Designing a minibinder against a phage head-tail adaptor

A phenylalanine stands out among the threonines and charged residues of an exposed strand in the phage head-tail adaptor from a Phycisphaerales bacterium. It offers a binder an aromatic ring to rest against and a backbone to pair with. The binder considered here is a miniprotein of 94 residues.

Target sequence: MRAGKLRHRIELQSVGRAKADDGQSIETFTTYATVWADIKPMRGAEAIEAQQQSGQNWFKITVRYNASINIKDRIAFKSRVFEVNYALDFEERKIFQELTCTEIV

Starting design: GRDRDRDRDRDREGLVRIVLLVRTDEDGRVTYTLTVPDPRRRPVTIVADSYEDLKRQARSRVARRALDLVKKIVDEKLAAGPPSFIIRLFLPPQ

Here is the predicted structure of the unmutated complex.
């Protein structure tokens, strides 16, 4: 994967919790980095299997390797939000990282 | 995963999911985007450049309640200075 294919600007977000005024615990998602990414919907047999198992729309989001990315991090792109479910470092070279994500409606 | 997702959805059955996105641009300008689903039609999305205007545009009681409940969190997050953050909460419709 070459950096020239990373065309979209995305925000990497950590998940946190805060207490609302009535004491309830609520989720917050806070941007810790803004990076270049490639975003592709999953296609073919892989997509069919993933959708049948989860009922969700799945995406492959590729970024430069970042050791700080965690499972359950959120990705924001324009008005769209994704959850990181799996991360793969191609050939363990620590150059690029493919994130398998679901879009959160 | 699927069974776990269904169990979480059942725990939130009957609640309204409210999402507030707050962005700060490079000039320090803050934009608020509030999304409130409507079971009868498409979700309502409100965009404003101030919290006061956001509250003024929020016509539903659940949206106004959400904005009141999270005001302090918004202020704390803005003071910390991230380029953006999202607050997600679930409220009864009334």
């Amino acid at each position: 994967m070459r950096a020239g294919k990373l065309r979209h600007r995305i925000e990497l977000q950590s998940v946190g919790r805060a207490k609302a005024d009535d004491g309830q615990s609520i989720e917050t998602f806070t941007t810790y980095a803004t990076v270049w990414a490639d975003i592709k919907p999953m296609r073919g047999a892989e997509a069919i299997e993933a959708q049948q198992q989860s009922g969700q729309n799945w995406f492959k989001i590729t970024v430069r390797y970042n050791a700080s990315i965690n499972i359950k991090d959120r990705i924001a792109f324009k008005s769209r939000v994704f959850e990181v479910n799996y991360a793969l470092d191609f050939e363990e070279r620590k150059i690029f990282q493919e994130l398998t994500c679901t879009e959160i409606v | 995963g699927r069974d776990r997702d269904r169990d979480r959805d059942r725990d939130r059955e009957g609640l309204v999911r409210i999402v507030l996105l707050v962005r700060t641009d490079e000039d320090g300008r803050v934009t608020y985007t509030l999304t409130v689903p409507d079971p009868r039609r498409r979700p309502v999305t409100i965009v404003a450049d101030s919290y006061e205007d956001l509250k003024r545009q929020a016509r539903s009681r659940v949206a106004r309640r959400a904005l009141d409940l999270v005001k302090k969190i918004v202020d704390e997050k803005l003071a910390a200075g991230p380029p953006s953050f999202i607050i997600r909460l679930f409220l009864p419709p009334q």

Nothing here is measured in the laboratory: all structures and all effects on binding are a model's predictions.

The phenylalanine is target F29. In the starting complex, the binder's fourth strand runs alongside it, with binder S84, I86 and R88 forming backbone hydrogen bonds to target T31, F29 and E27, respectively. The binder's third helix lies over target A18, I26 and T28 and reaches the loop containing target D21 and D22. All mutations are in the binder, and each variant is built from the best design so far and compared with it.

1. The first variant is L69V. Binder L69, in the third helix, lies against target D21 and D22 and shares a backbone hydrogen bond with D21. The mutation is predicted to be strongly deleterious. No reliable model of the complex emerges, so there are no new contacts to read. One possible reason is that valine, which branches next to the backbone, suits a helix less well than leucine.

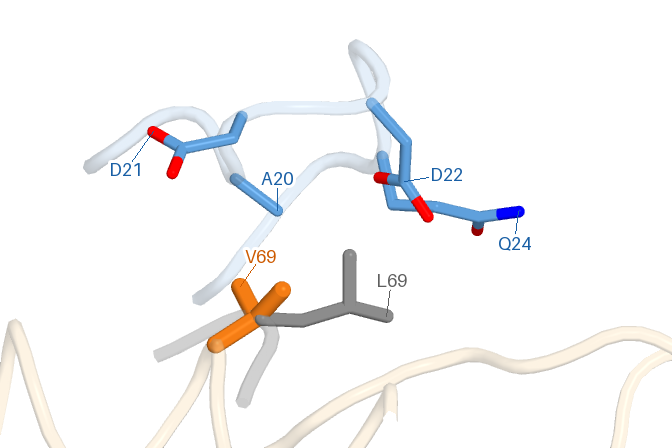
L69V is shown near target A20, D21, D22 and Q24, with the old side chain in gray, the new one in orange and target residues in blue. In every panel, a dashed line is a polar contact in that particular model; only those that persist from model to model count as bonds in the text.

2. R17Q alters the first strand, where the arginine only grazes target V105. The variant scores about level with the starting design and is not kept. Glutamine makes no persistent contact with the target, which suggests that the positive charge at this position contributes little.

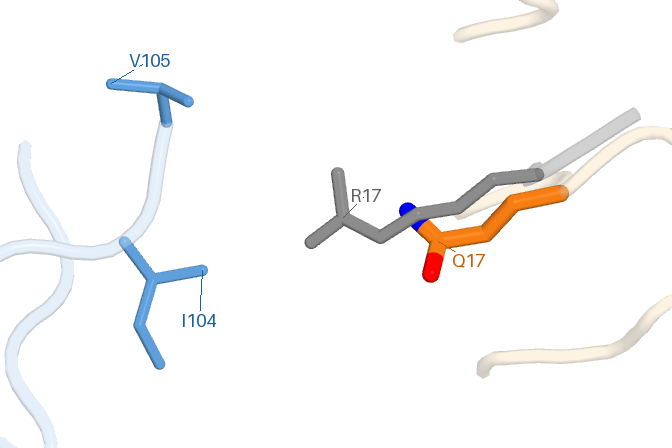
R17Q is shown beside target I104 and V105.

3. D68F+S84P+I87V changes the third helix and the fourth strand. Binder D68 brushes target D21, and binder I87 brushes target I26, E27 and T28. Binder S84 hydrogen-bonds to target E11 and T31 in addition to pairing with the T31 backbone. The variant is far inferior by the score, and its placement on the target is uncertain. Proline is a natural suspect because it lacks the amide hydrogen used in strand pairing, but its effect cannot be separated from those of the other mutations.

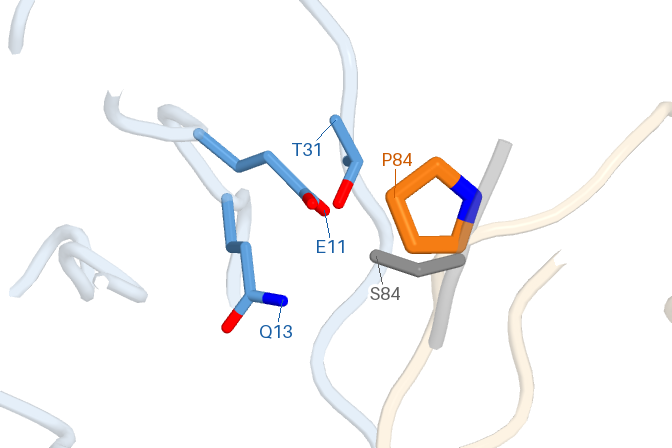
S84P is laid onto the earlier design's pose, near target E11, Q13 and T31.

4. I73L exchanges isomers in the third helix, where the isoleucine rests on target A18 and I26. The change is predicted to be neutral, and isoleucine stays. Leucine covers the same residues, so this small hydrophobic patch appears to accept either shape.

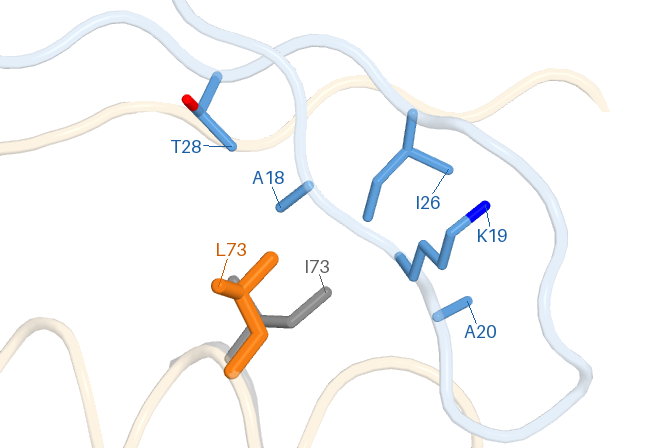
I73L is shown with target A18, K19, A20, I26 and T28.

5. L91M lies late in the fourth strand, at a leucine that makes only glancing contact with target Q24. The variant scores far below the starting design and yields no dependable bound structure. The leucine's slight contact does not explain so large a loss.

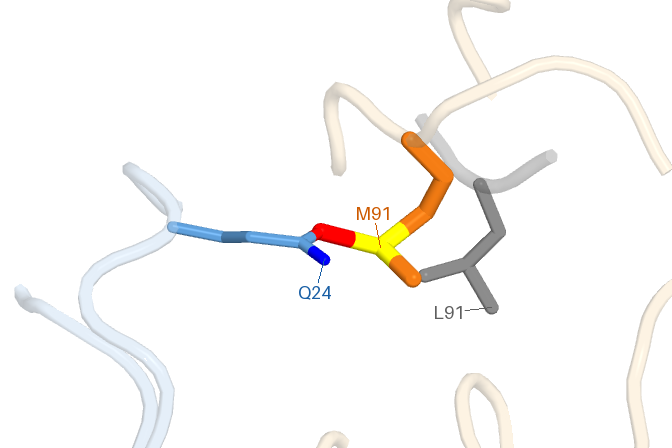
L91M is shown next to target Q24.

6. K77Y replaces a third-helix lysine that lies along target T28 and hydrogen-bonds to target T30. The mutation is predicted to be highly deleterious, and the binder can no longer be placed with confidence. A rigid aromatic ring may be unable to follow the path of lysine's slender, flexible chain across these threonines.

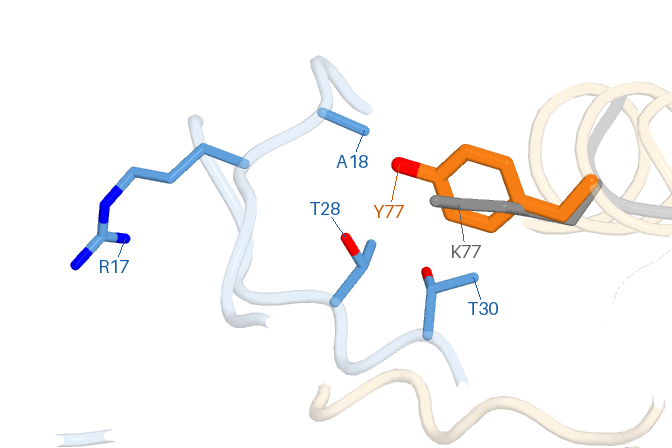
K77Y is superposed on the earlier design's pose, with target R17, A18, T28 and T30.

7. R2E+K72Y+P83T spans three parts of the binder. R2, in the first helix, has no lasting target contact; K72, in the third, skims target D21; and P83, in the loop before the fourth strand, sits against target T31. The combination scores far below the starting design, with no trustworthy binding geometry. Losing the proline could loosen the entry to the strand, although either charge change could also be responsible.

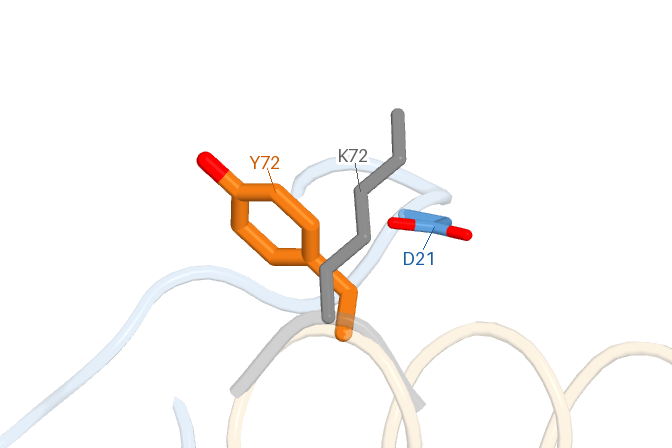
K72Y is overlaid on the earlier design's pose beside target D21.

8. L69S+F85I+L91F replaces the helix leucine that meets target D21 and D22, along with two fourth-strand residues: F85, which rests on target T30, and L91, which grazes target Q24. The variant is inferior by the score. Serine keeps the backbone bond to D21 but nestles only against D22, isoleucine just reaches target Q13 and F29, and the new phenylalanine finds no steady partner. Binder I86 gains contact with target Q13 and V81, and binder I87 with target I26, while binder S84 loses a hydrogen bond to target T31. The strand seems to settle differently, though no single mutation can be blamed.

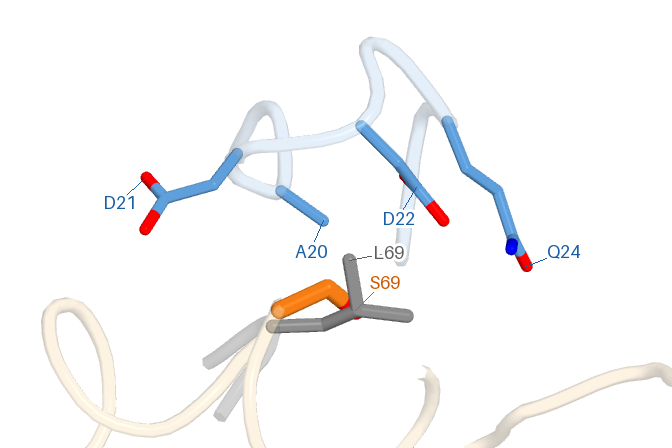
L69S is shown with target A20, D21, D22 and Q24.

9. L91A shortens the leucine near target Q24 to a methyl group. The mutation is predicted to be neutral and is not carried forward. Alanine has no stable contact with the target, so the leucine side chain appears dispensable. Why methionine fares so differently remains unexplained.

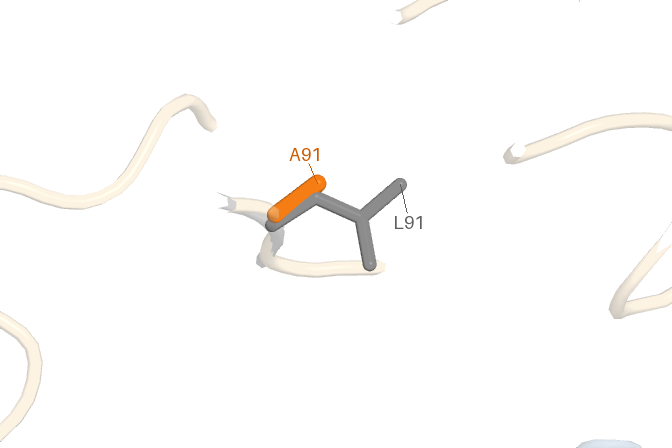
L91A is shown with the old binder laid onto the new pose and no target residue close enough to draw.

10. R17I returns to the first-strand arginine at the fringe of target V105. The score is essentially unchanged, and the starting design stands. Like glutamine, isoleucine does not engage the target consistently, so the position seems indifferent to polarity.

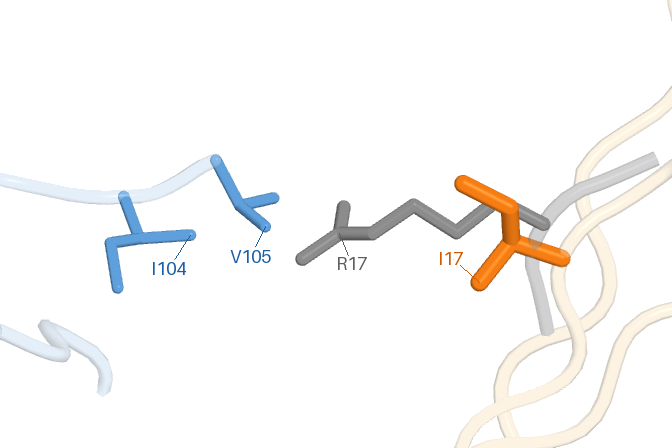
R17I is shown near target I104 and V105.

11. R88E reverses a charge in the fourth strand. The arginine pairs with the backbone of target E27, forms a salt bridge with its side chain and leans on target F29, while lying close to the positive charge of target R74. The mutation is predicted to be strongly beneficial, and this variant becomes the best design so far. Glutamate preserves the backbone pairing and the F29 contact, but now bridges to R74 and has E27 as its like-charged neighbor. The first strand also engages: binder L21 meets target S79, and binder R17 forms a salt bridge with target E83, though it too approaches R74. Either residue at position 88 brings both attraction and repulsion, so the likely lesson is that complementing R74 matters more than complementing E27.

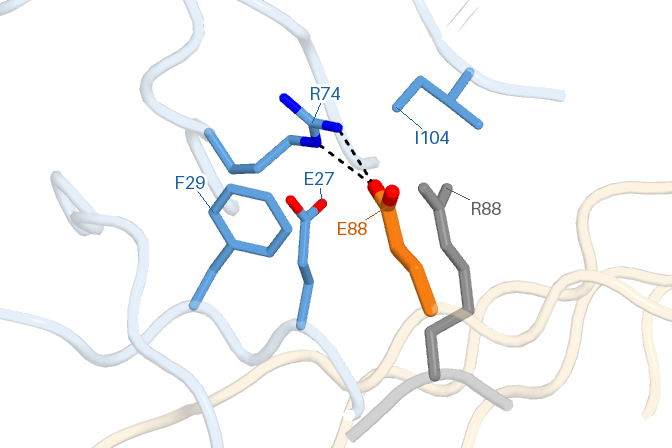
R88E is shown among target E27, F29, R74 and I104.

12. D68E+F85W+E88R is made on this new background. Binder D68 lightly touches target D21, binder F85 now only skims target Q13, F29 and T30, and binder E88 holds the bridge to target R74. The variant scores far below the best design so far and has no well-defined docking position. Restoring arginine presumably forfeits the previous gain. However, the starting design docks with that same arginine, so the other mutations probably contribute.

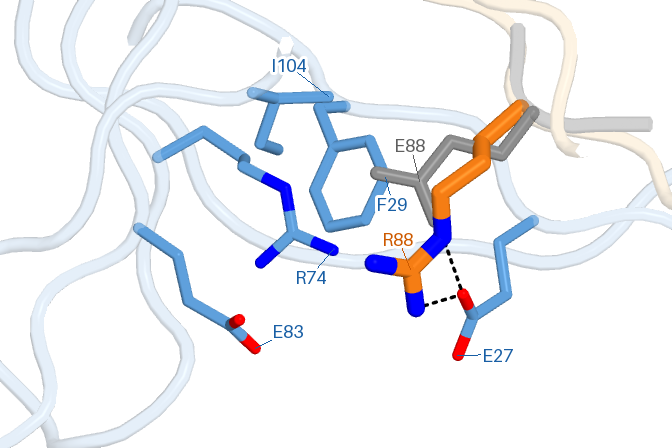
E88R is shown with target E27, F29, R74, E83 and I104.

13. P83E changes the loop proline, which at this stage rests against target E11 and T31. The mutation is predicted to be deleterious. Glutamate still touches T31 but brings its negative charge near E11. Although binder S84 gains hydrogen bonds to E11, binder P82 leaves target T30, binder I73 leaves target K19, and binder L69 loses its backbone bond to target D21. Charge repulsion and a more flexible loop are both plausible causes.

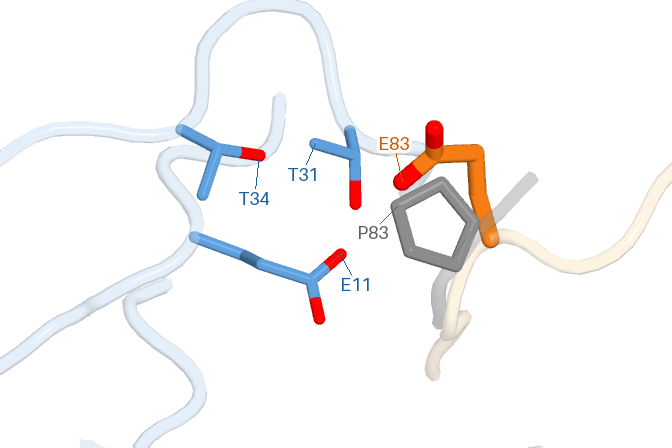
P83E is shown beside target E11, T31 and T34.

14. R8N+R17V+L69N replaces two arginines and a leucine. Binder R8, in the first helix, forms a salt bridge with target E27 and lies near target R17. The binder's own R17 bridges to target E83, touches target I104 and sits near target R74. Binder L69 bonds to the backbone of target D21 and contacts target D22. The combination is predicted to be neutral and is not adopted. Neither arginine's replacement holds on to the target, whereas asparagine at 69 keeps the leucine's contacts and adds a hydrogen bond to D22. Binder I73 and L89 lose touch with target K19 and I26, respectively. The lost salt bridges may be offset by relieved repulsion or by the new hydrogen bond.

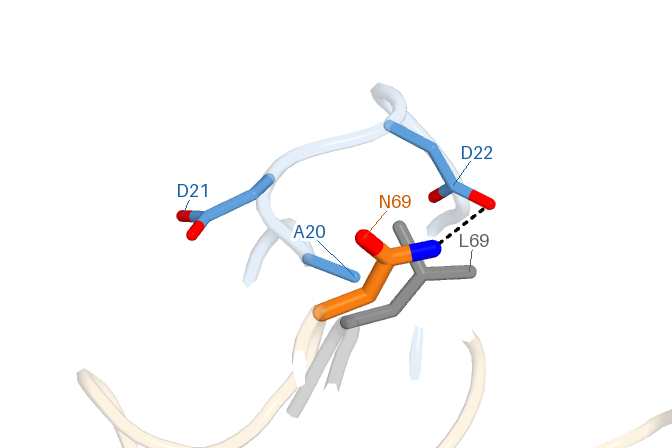
L69N is shown with target A20, D21 and D22.

15. P83G removes the proline ring that lies against target E11 and T31. The variant is inferior by the score. Glycine makes no lasting target contact, and the contacts lost elsewhere with P83E disappear again. New ones form, from binder L69 to target A20, binder K72 to target D21 and binder S84 to target E11, but they do not compensate. Because an uncharged replacement also suffers, proline's rigidity and shape probably matter in themselves.

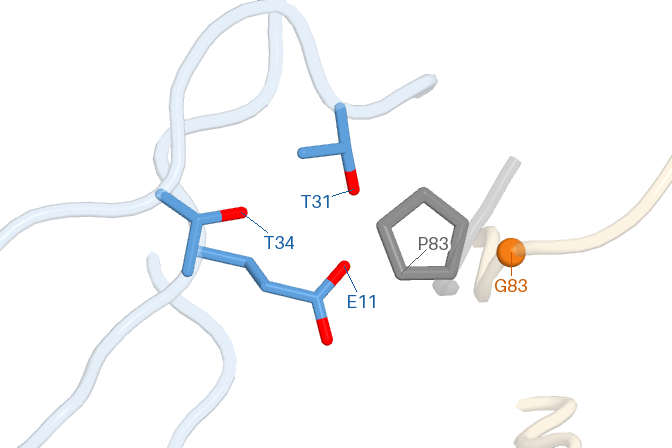
P83G is shown near target E11, T31 and T34.

16. R8K+L69A+E88K alters the arginine that bridges to target E27, the leucine at target D21 and D22, and the glutamate that bridges to target R74. The result is predicted to be strongly deleterious. Lysine at 8 loses its salt bridge yet remains near target R17, while alanine retains the leucine's contacts. Lysine at 88 behaves like the original arginine, attracting E27 and facing R74. Binder V70 gains contact with target I26, but binder R17, L21 and I73 part from target E83, V81 and K19, respectively. The outcome fits a preference for negative charge at 88, although this variant does not isolate it.

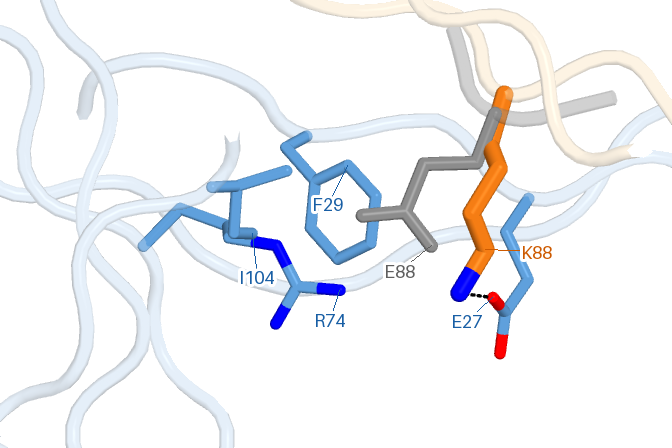
E88K is shown among target E27, F29, R74 and I104.

17. L69Y puts an aromatic ring in place of the helix leucine that touches target D22 and bonds to the backbone of target D21. The variant scores far below the best design so far. Tyrosine spreads over target K19, D21 and I26, the backbone bond is lost, and binder I73 comes away from target A18 and K19. Meanwhile binder F90 pairs with target S25, and binder L91 settles against target Q24. The bulky ring probably displaces the helix, at a cost that the added contacts do not repay.

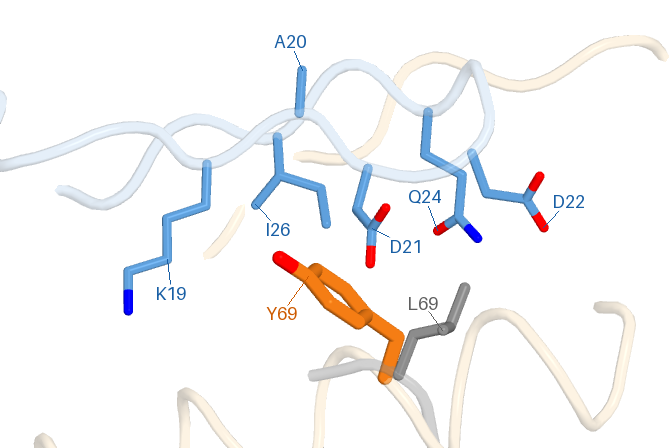
L69Y is shown with target K19, A20, D21, D22, Q24 and I26.

18. R23Q+T35W+I86T changes three strands. Binder R23, in the first, lies against target K78 and hydrogen-bonds to its backbone. Binder T35, in the second, touches target V105. Binder I86, in the fourth, pairs with target F29 and contacts it along with target Q13, R74 and V81. The variant is superior by the score and becomes the best design so far. Glutamine keeps the bond to K78, and tryptophan extends across target S79, V81, I104 and V105. Threonine gives up R74 and V81 but maintains the F29 interactions and hydrogen-bonds to Q13. Covering a largely hydrophobic patch with tryptophan and giving Q13 a polar partner could both help, but the gain can be assigned only to the combination.

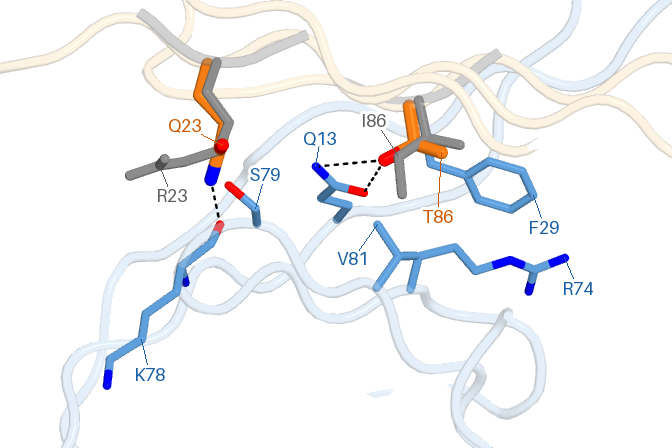
I86T and R23Q are shown with target Q13, F29, R74, K78, S79 and V81.

The best design overall is the starting sequence with R23Q+T35W+I86T+R88E. It scores far above the start, and its interface is predicted with confidence.

Final design: GRDRDRDRDRDREGLVRIVLLVQTDEDGRVTYTLWVPDPRRRPVTIVADSYEDLKRQARSRVARRALDLVKKIVDEKLAAGPPSFTIELFLPPQ

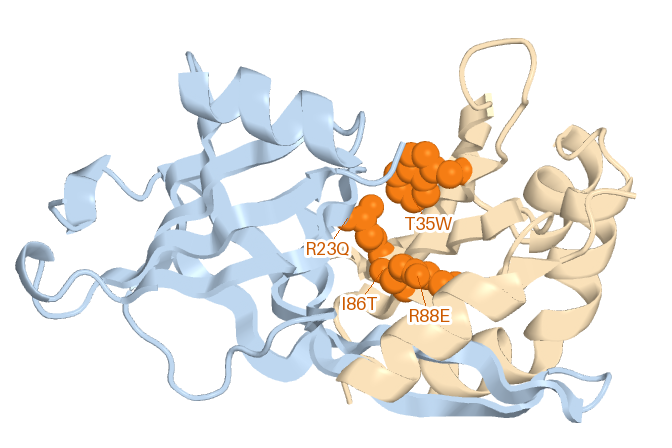
The whole final complex is shown with the target in pale blue, the binder in pale orange and the side chains that differ from the start as orange spheres.

The predictions favor a binder that pairs a strand with target E27, F29 and T31, here through binder positions 88, 86 and 84. The clearest preference is for glutamate at 88, within reach of target R74. Serine at 84 and threonine at 86 supply small hydroxyl side chains that hydrogen-bond to target Q13, and proline is preferred at 83, just before the strand. On one flank, the binder's helix is suited by isoleucine or leucine at 73, over target A18 and I26, and by lysine at 77, against target T28 and T30. Leucine serves at 69, where asparagine is also tolerated in one combination. On the other flank, binder V19, L21 and W35 cover the patch formed by target S79, V81, I104 and V105, and binder Q23 bonds to the backbone of target K78. The evidence supports Q23, W35 and T86 only as a group.

The predictions disfavor a positive charge at binder position 88, glutamate or glycine at 83, valine or tyrosine at 69, tyrosine at 77 and, for no evident reason, methionine at 91. Proline within the pairing strand is probably best avoided as well. Added contacts alone are a poor guide to predicted binding, since several variants gain them while disturbing the helix or strand and score lower overall.